User: The target is bacterial ribosomal RNA large subunit methyltransferase H.

Target sequence: MAKMIFLTVGSLKNKACLALQEEYLGRIRHYTSCELIEARDATQKIPESENLLKKIGSGDFVVLLDEKGKTVSSTGLAQQIQKWNGQGLKRVVWIVGGAFGVAEEIKKKANLVLSLSSLTLPHELARVVFFEQIYRAFTILKGEKYHHE

Starting antibody Fv, numbered sequentially along each chain: VH: DVQLQESGPSLVKPSQTLSLTCSVTGDSIAGKLWSWIRKFPGNRLEYMGFVKNPERKDYNPSLKSRISITRDTSKNQYYLDLNSVTTEDTATYYCANYHLDYWGQGTLVTVSA VL: DIVLTQSPATLSVTPGNSVSLSCRASQSVTASLHWYQQKSHESPRLLIKYTLLSASGIPSRFSGSGSGTDFTLSINSVETEDFGMYFCQQSKSKIATFGGGTKLEIK

A model of the two together, with the target as the first chain:
Amino acid sequence: MAKMIFLTVGSLKNKACLALQEEYLGRIRHYTSCELIEARDATQKIPESENLLKKIGSGDFVVLLDEKGKTVSSTGLAQQIQKWNGQGLKRVVWIVGGAFGVAEEIKKKANLVLSLSSLTLPHELARVVFFEQIYRAFTILKGEKYHHE
Amino acid sequence: DVQLQESGPSLVKPSQTLSLTCSVTGDSIAGKLWSWIRKFPGNRLEYMGFVKNPERKDYNPSLKSRISITRDTSKNQYYLDLNSVTTEDTATYYCANYHLDYWGQGTLVTVSA
Amino acid sequence: DIVLTQSPATLSVTPGNSVSLSCRASQSVTASLHWYQQKSHESPRLLIKYTLLSASGIPSRFSGSGSGTDFTLSINSVETEDFGMYFCQQSKSKIATFGGGTKLEIK
Repeated sequence: MAKMIFLTVGSLKNKACLALQEEYLGRIRHYTSCELIEARDATQKIPESENLLKKIGSGDFVVLLDEKGKTVSSTGLAQQIQKWNGQGLKRVVWIVGGAFGVAEEIKKKANLVLSLSSLTLPHELARVVFFEQIYRAFTILKGEKYHHE
Repeated sequence: DVQLQESGPSLVKPSQTLSLTCSVTGDSIAGKLWSWIRKFPGNRLEYMGFVKNPERKDYNPSLKSRISITRDTSKNQYYLDLNSVTTEDTATYYCANYHLDYWGQGTLVTVSA
Repeated sequence: DIVLTQSPATLSVTPGNSVSLSCRASQSVTASLHWYQQKSHESPRLLIKYTLLSASGIPSRFSGSGSGTDFTLSINSVETEDFGMYFCQQSKSKIATFGGGTKLEIK
């Protein structure tokens, strides 16, 4: 099973979002090896994206979360994770950009660009929604009662 | 609802192995992390370790090589073995899930000659 | 290891009054700090997880606050069933640690 790297920009400042992030990360660790990497934020998009780029290794399968990416359902996200496990990937790097979004160089490195919602969300809330959906995807794969369809 | 129940001896002699069983009902133990905790006289709680499977487990360094936590998914049980016990191992032993939101009732184990 | 120091060791209160219990960590645990109640002859009961999130079925008079190294459990309008031991616990490290506890007793 591939290791999941959650590559994000900076630390969460909202205490409620931070608590929810830590809770969902704790739940995800039940299912898979994962690591949160908080790249240094910046005042501009390009320097901030350069900080993200330093954390991406050669051979990483890169998933970019972008509101204009391909929209997926919760079951579709679970199916995607199952597909990667069947492909023998070693590392899947999920990029959650900051308030500025990401530079084109990041988009060019992405193997997949996904959107979890057609709605525009504040970046800290979007990060929490992302972790909740990863957790939900694992409960779907294990047939657990958390997800109702 | 998930329920956990400890079982095993209440009295163990020094130098012997303390062996406890946790029986889990209401959920499968497969694919999840399960913990042992103990509470000493004087209200000090100590996290002992967790198990998911042979490749994913970890133990409190204070227990070094004396501790082993194992599981049997066909019985939906997991186990604590604590070797070479002394009177300082007298405590109430709890099984719990990894997140420590479901606890067993606890079992007092006294180590005495 | 991450040491959790709880204060005070004992807190006496008249039912109906409010109290605050303190937990200080020797290093940052971010938000991974949890609070438990343990009454005599019972197992620990999770009250607050991840600093400020209520566990299932916990009365709203219990709340948590803090971050990093300094954390507080608040009990608004203490009831007679609230007397007992309170422990904090961190899950930042692989091997959890607990505070020494605060005994909440009737004044």

Model: All structures and outcomes here are predictions, and none rests on a binding measurement.

User: What does heavy R56Q + light L52V do?

Model: Predicted affinity falls, so the starting design remains the parent. Heavy Arg56 in CDR-H2 hydrogen-bonds to the backbone of target Arg29, and light Leu52 in CDR-L2 rests against target Lys15, Ala16 and Ala19. Shorter side chains may fail to reach, but the variant has no reliable pose to check.

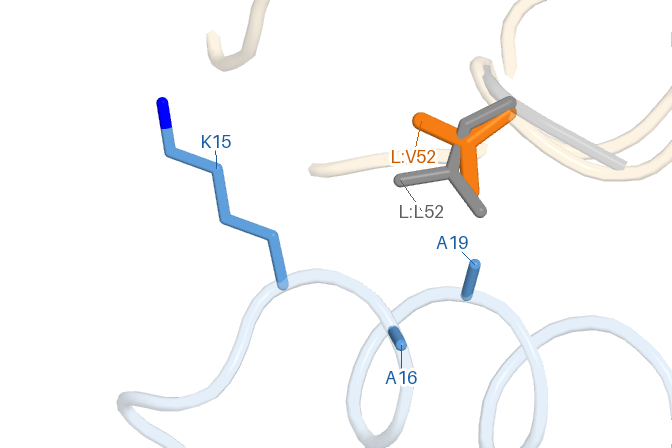
Light L52V beside target Lys15, Ala16 and Ala19, with the old side chain gray, the new one orange and the target blue. The close-ups each come from a single predicted structure, whose polar contacts are dashed; the text goes by what most predictions agree on, which may be fewer bonds.

User: What about light T30L + light L53I?

Model: This variant is superior by the score and becomes the parent. In CDR-L1, light Leu30 packs against target Glu22, which threonine only grazes, while light Ile53 loosens the hold on target Ala19, Leu20 and Glu23. Heavy Arg56 also gains target Thr32. Leucine's longer reach may help, though neither substitution is isolated.

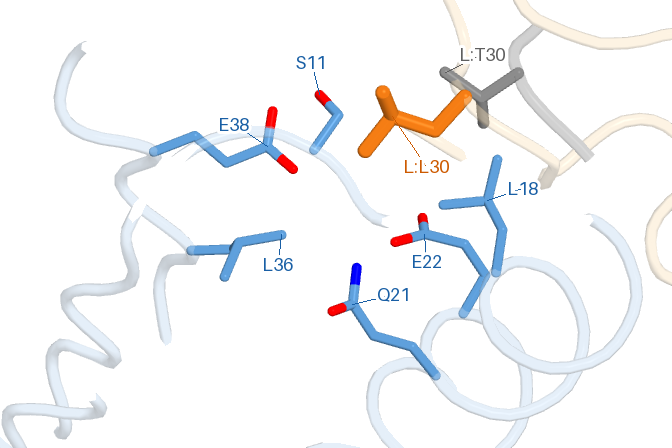
Light T30L near target Leu18, Gln21, Glu22 and Glu38.

User: And heavy L33P + heavy Y98L + light K92H?

Model: Predicted affinity falls sharply, and the parent stays. Heavy Leu33 in CDR-H1 lies against target His30, while heavy Tyr98 and light Lys92 both brush target Arg29. Proline might distort the loop, but without a trustworthy pose the cause is open.

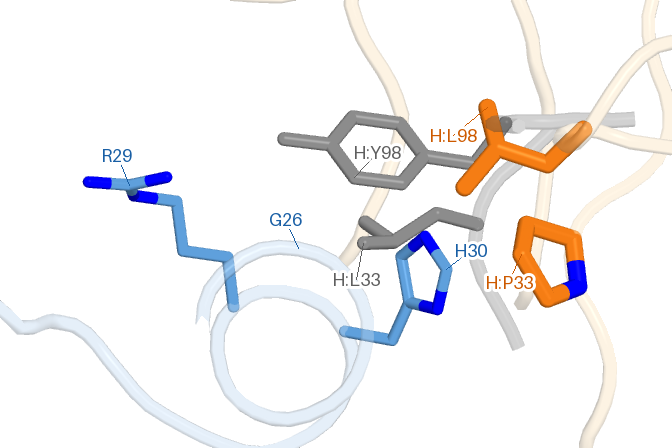
Heavy L33P and heavy Y98L with target Gly26, Arg29 and His30.

User: How does heavy G31K + heavy L33G + light Y50S fare?

Model: It is computed to be strongly unfavorable and is dropped. Both heavy positions border target His30, and light Tyr50 in CDR-L2 covers target Ala19, Glu22 and Glu23. Serine cannot supply that broad surface, a possible explanation, although the variant's placement is uncertain.

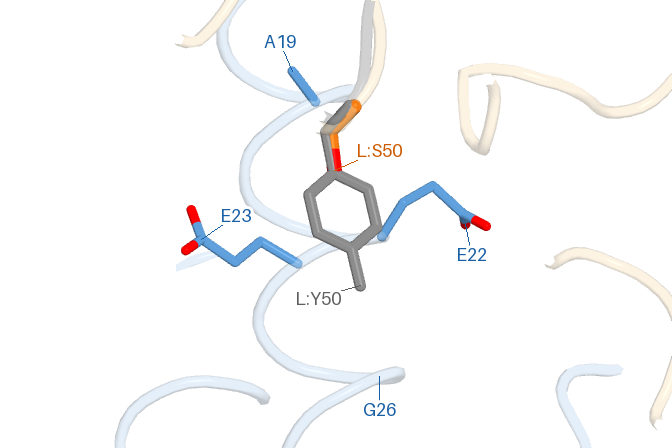
Light Y50S, overlaid on the parent's pose, near target Ala19, Glu22 and Glu23.

User: What happens with heavy L33F + light L30F + light Y50P?

Model: The variant is far inferior by the score, leaving the parent in place. Bulky rings replace the leucines against target His30 and Glu22, and proline removes the light Tyr50 ring. No dependable pose emerges to distinguish crowding from lost packing.

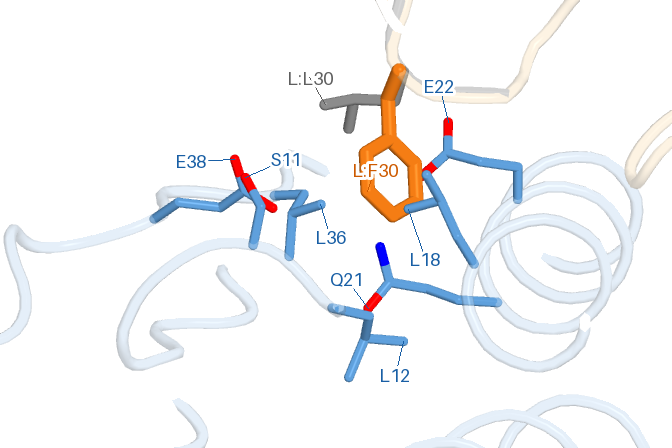
Light L30F, overlaid on the parent's pose, near target Leu18, Gln21, Glu22 and Glu38.

User: And heavy Y98L + light S32Y + light Y50R?

Model: Predicted affinity falls steeply, so none is kept. Light Ser32 hydrogen-bonds to target Glu22, where tyrosine may be too large. Arginine at light 50 might seem suited to the nearby target glutamates, but this combination, which also removes the heavy Tyr98 ring, yields no credible pose.

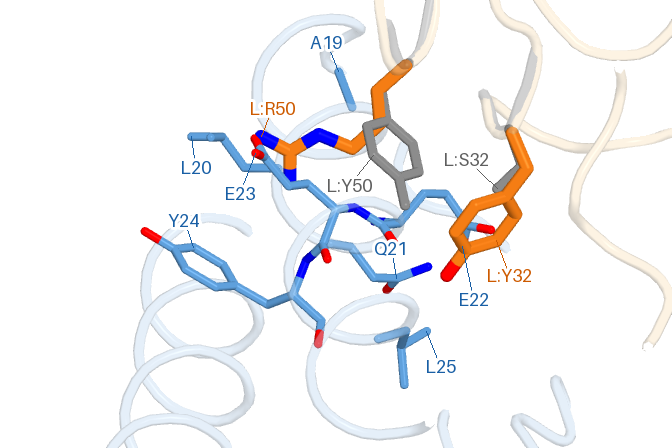
Light Y50R and light S32Y, overlaid on the parent's pose, near target Ala19, Glu22 and Glu23.

User: What does heavy Y98F + light I53F + light K94E give?

Model: Predicted affinity rises, making this the parent. Light Phe53 restores packing on target Ala19, Leu20 and Glu23. Heavy Phe98 in CDR-H3 and light Glu94 in CDR-L3 settle against target Arg29, which also gains hydrogen bonds from the light Ser91 and Lys92 backbones. Contacts with target Thr32 and Lys15 lapse. A broad ring on the helix and an acid near arginine both plausibly contribute.

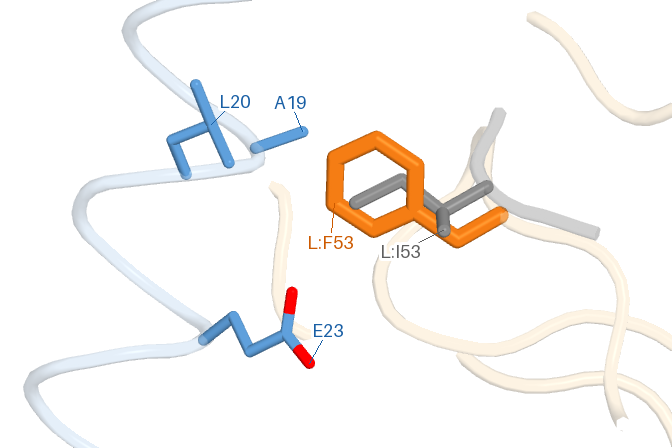
Light I53F with target Ala19, Leu20 and Glu23.

User: What about heavy D58L + heavy H99F?

Model: The pair is computed to be favorable and is carried forward. In CDR-H3, heavy His99 sits on target Gly26, whereas phenylalanine lies against target Arg27 and His30. Heavy Phe98 also reaches target His30 and heavy Arg56 recovers target Thr32, though light Glu94 leaves target Arg29. Heavy 58 makes no lasting contact either way, so the new ring is the likelier, unproven, cause.

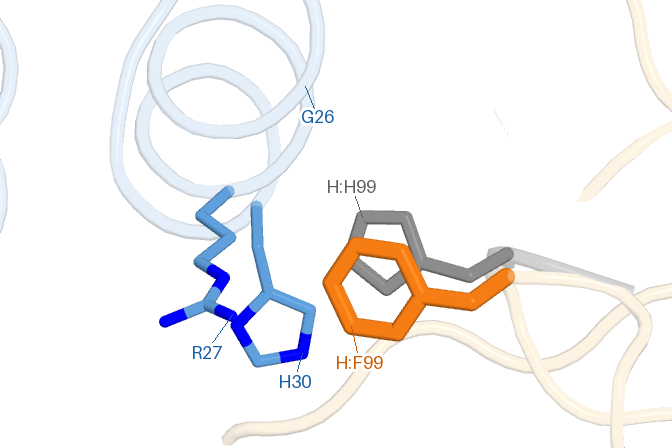
Heavy H99F with target Gly26, Arg27 and His30.

User: And heavy D101E + light K92R?

Model: Predicted affinity is essentially unchanged, and the parent stands. Light Arg92 hydrogen-bonds to the backbone of target Leu36, beyond lysine's slight contacts, but brings its positive charge near target Arg29. These effects may cancel. Neither acid at heavy 101 steadily contacts the target.

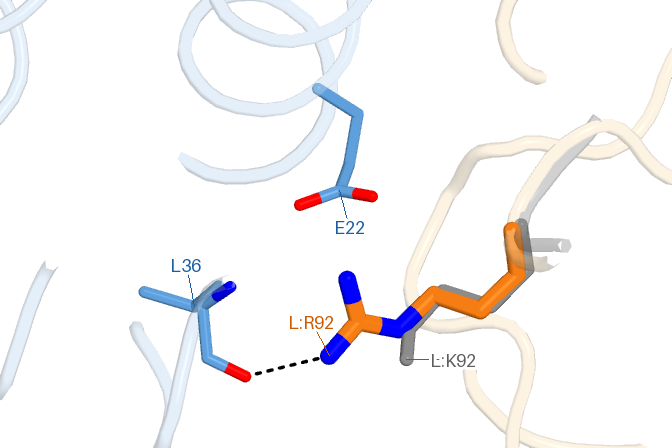
Light K92R with target Glu22 and Leu36.

User: How does heavy L33A + light F53K + light K92R compare?

Model: It is about level by the score and is not adopted. Heavy Ala33 trades packing on target His30 for a backbone hydrogen bond, and light Arg92 bonds to target Arg29 and Leu36. Light Lys53 forms a salt bridge with target Glu23, but framework light Lys49 loses its own. The new lysine also gives up the ring's packing and approaches positive target Arg27, possibly offsetting the gains.

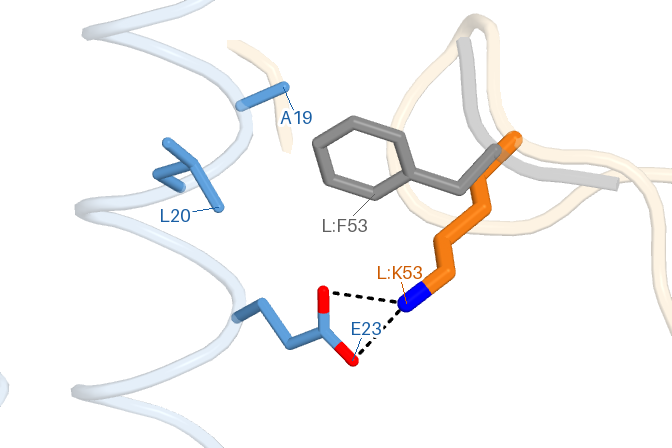
Light F53K with target Ala19, Leu20 and Glu23.

User: What does light L30T + light F53L do?

Model: Predicted affinity falls a long way with these returns to the starting residues, so the parent keeps its own. Light Thr30 hydrogen-bonds to target Glu22 instead of packing there, and light Leu53 holds target Ala19 and Glu23 but misses Leu20. Heavy Phe98 also loses target His30. Nonpolar coverage appears to outweigh the added bond.

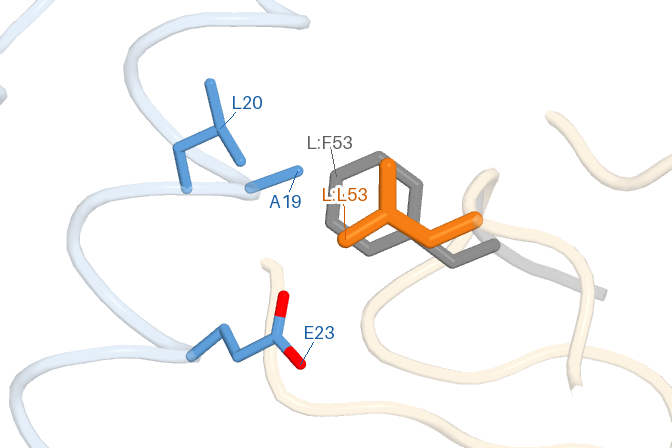
Light F53L with target Ala19, Leu20 and Glu23.

User: And light Y50H + light L52T?

Model: This is computed to be highly unfavorable and is set aside. Light His50 keeps target Glu22 but loses Glu23, while light Thr52 leaves target Ala19 and only skims Lys15. Heavy Phe99 also slips off target Arg27. The smaller, more polar pair seems to cover the helix poorly, despite new heavy-chain hydrogen bonds.

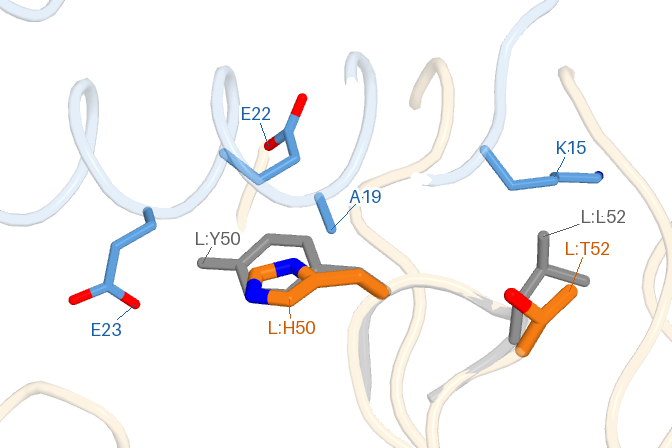
Light Y50H and light L52T, with the parent overlaid on the new pose, near target Lys15, Ala19, Glu22 and Glu23.

User: What about heavy L33G + light K92R?

Model: Predicted affinity rises, and this becomes the parent. Heavy Gly33 replaces leucine's packing with a backbone hydrogen bond to target His30, which heavy Lys52 now both bonds to and packs against. Light Arg92 bonds to target Arg29 and Leu36 despite the like charge, and light Glu94 bonds to target Ser33. Removing the leucine may let the loop approach more closely. Light K92R brings no net gain in its earlier combinations, which points toward glycine or the pairing.

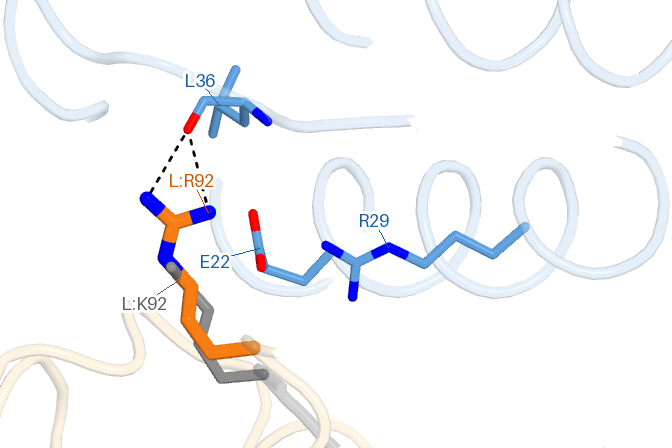
Light K92R with target Glu22, Arg29 and Leu36.

User: And light V29H + light A31Y + light Y50R?

Model: By the score it is far inferior, and the parent is retained. Light Val29 grazes target Glu22, and light Ala31 fits against target Leu18 and Ala19. Larger residues may crowd that spot while light Tyr50's packing is lost, but the pose is too uncertain to tell.

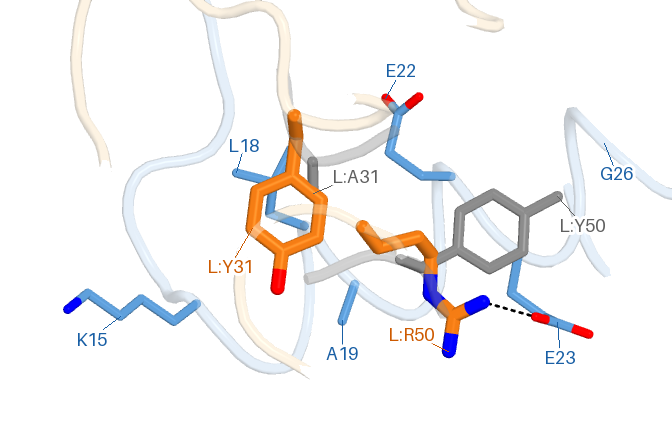
Light A31Y and light Y50R with target Leu18, Ala19, Glu22 and Glu23.

User: Which design is best overall, and what does this target want?

Model: The best carries heavy L33G + D58L + Y98F + H99F and light T30L + L53F + K92R + K94E. Its predicted affinity is far above the start's, and its modelled interface is confident.

Final sequence: VH: DVQLQESGPSLVKPSQTLSLTCSVTGDSIAGKGWSWIRKFPGNRLEYMGFVKNPERKLYNPSLKSRISITRDTSKNQYYLDLNSVTTEDTATYYCANFFLDYWGQGTLVTVSA VL: DIVLTQSPATLSVTPGNSVSLSCRASQSVLASLHWYQQKSHESPRLLIKYTLFSASGIPSRFSGSGSGTDFTLSINSVETEDFGMYFCQQSRSEIATFGGGTKLEIK

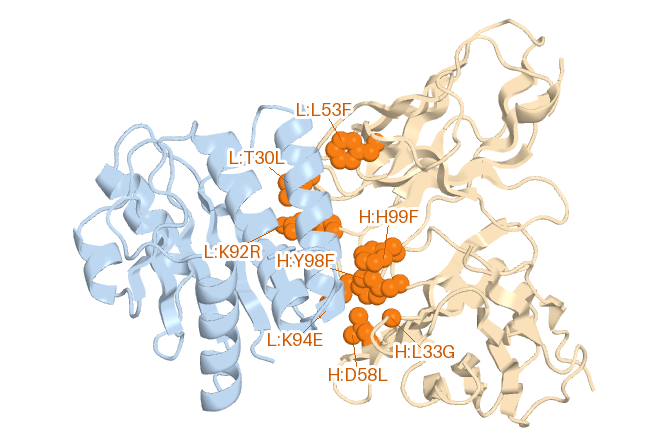
The final complex, with the target pale blue, the binder pale orange and side chains that differ from the start as orange spheres.

The predictions favor broad packing along the target helix from Lys15 to His30. Against target Leu18 to Glu23, that means leucine at light 30 and 52, rings at light 50 and 53, and a small residue at light 31. Light Ser32 and Lys49 supply polar partners for target Glu22 and Glu23.

Around target Arg27, Arg29 and His30, they favor phenylalanine at heavy 98 and 99, glycine at heavy 33, and long basic residues at heavy 52, heavy 56 and light 92 that reach the target backbone. Light Glu94 suits target Arg29 and Ser33.

They argue against trading helix packing for smaller polar residues, or adding bulk at light 31 and 32. Every variant replacing light Tyr50 fares much worse. Since substitutions always come in groups, each single-position preference remains an inference.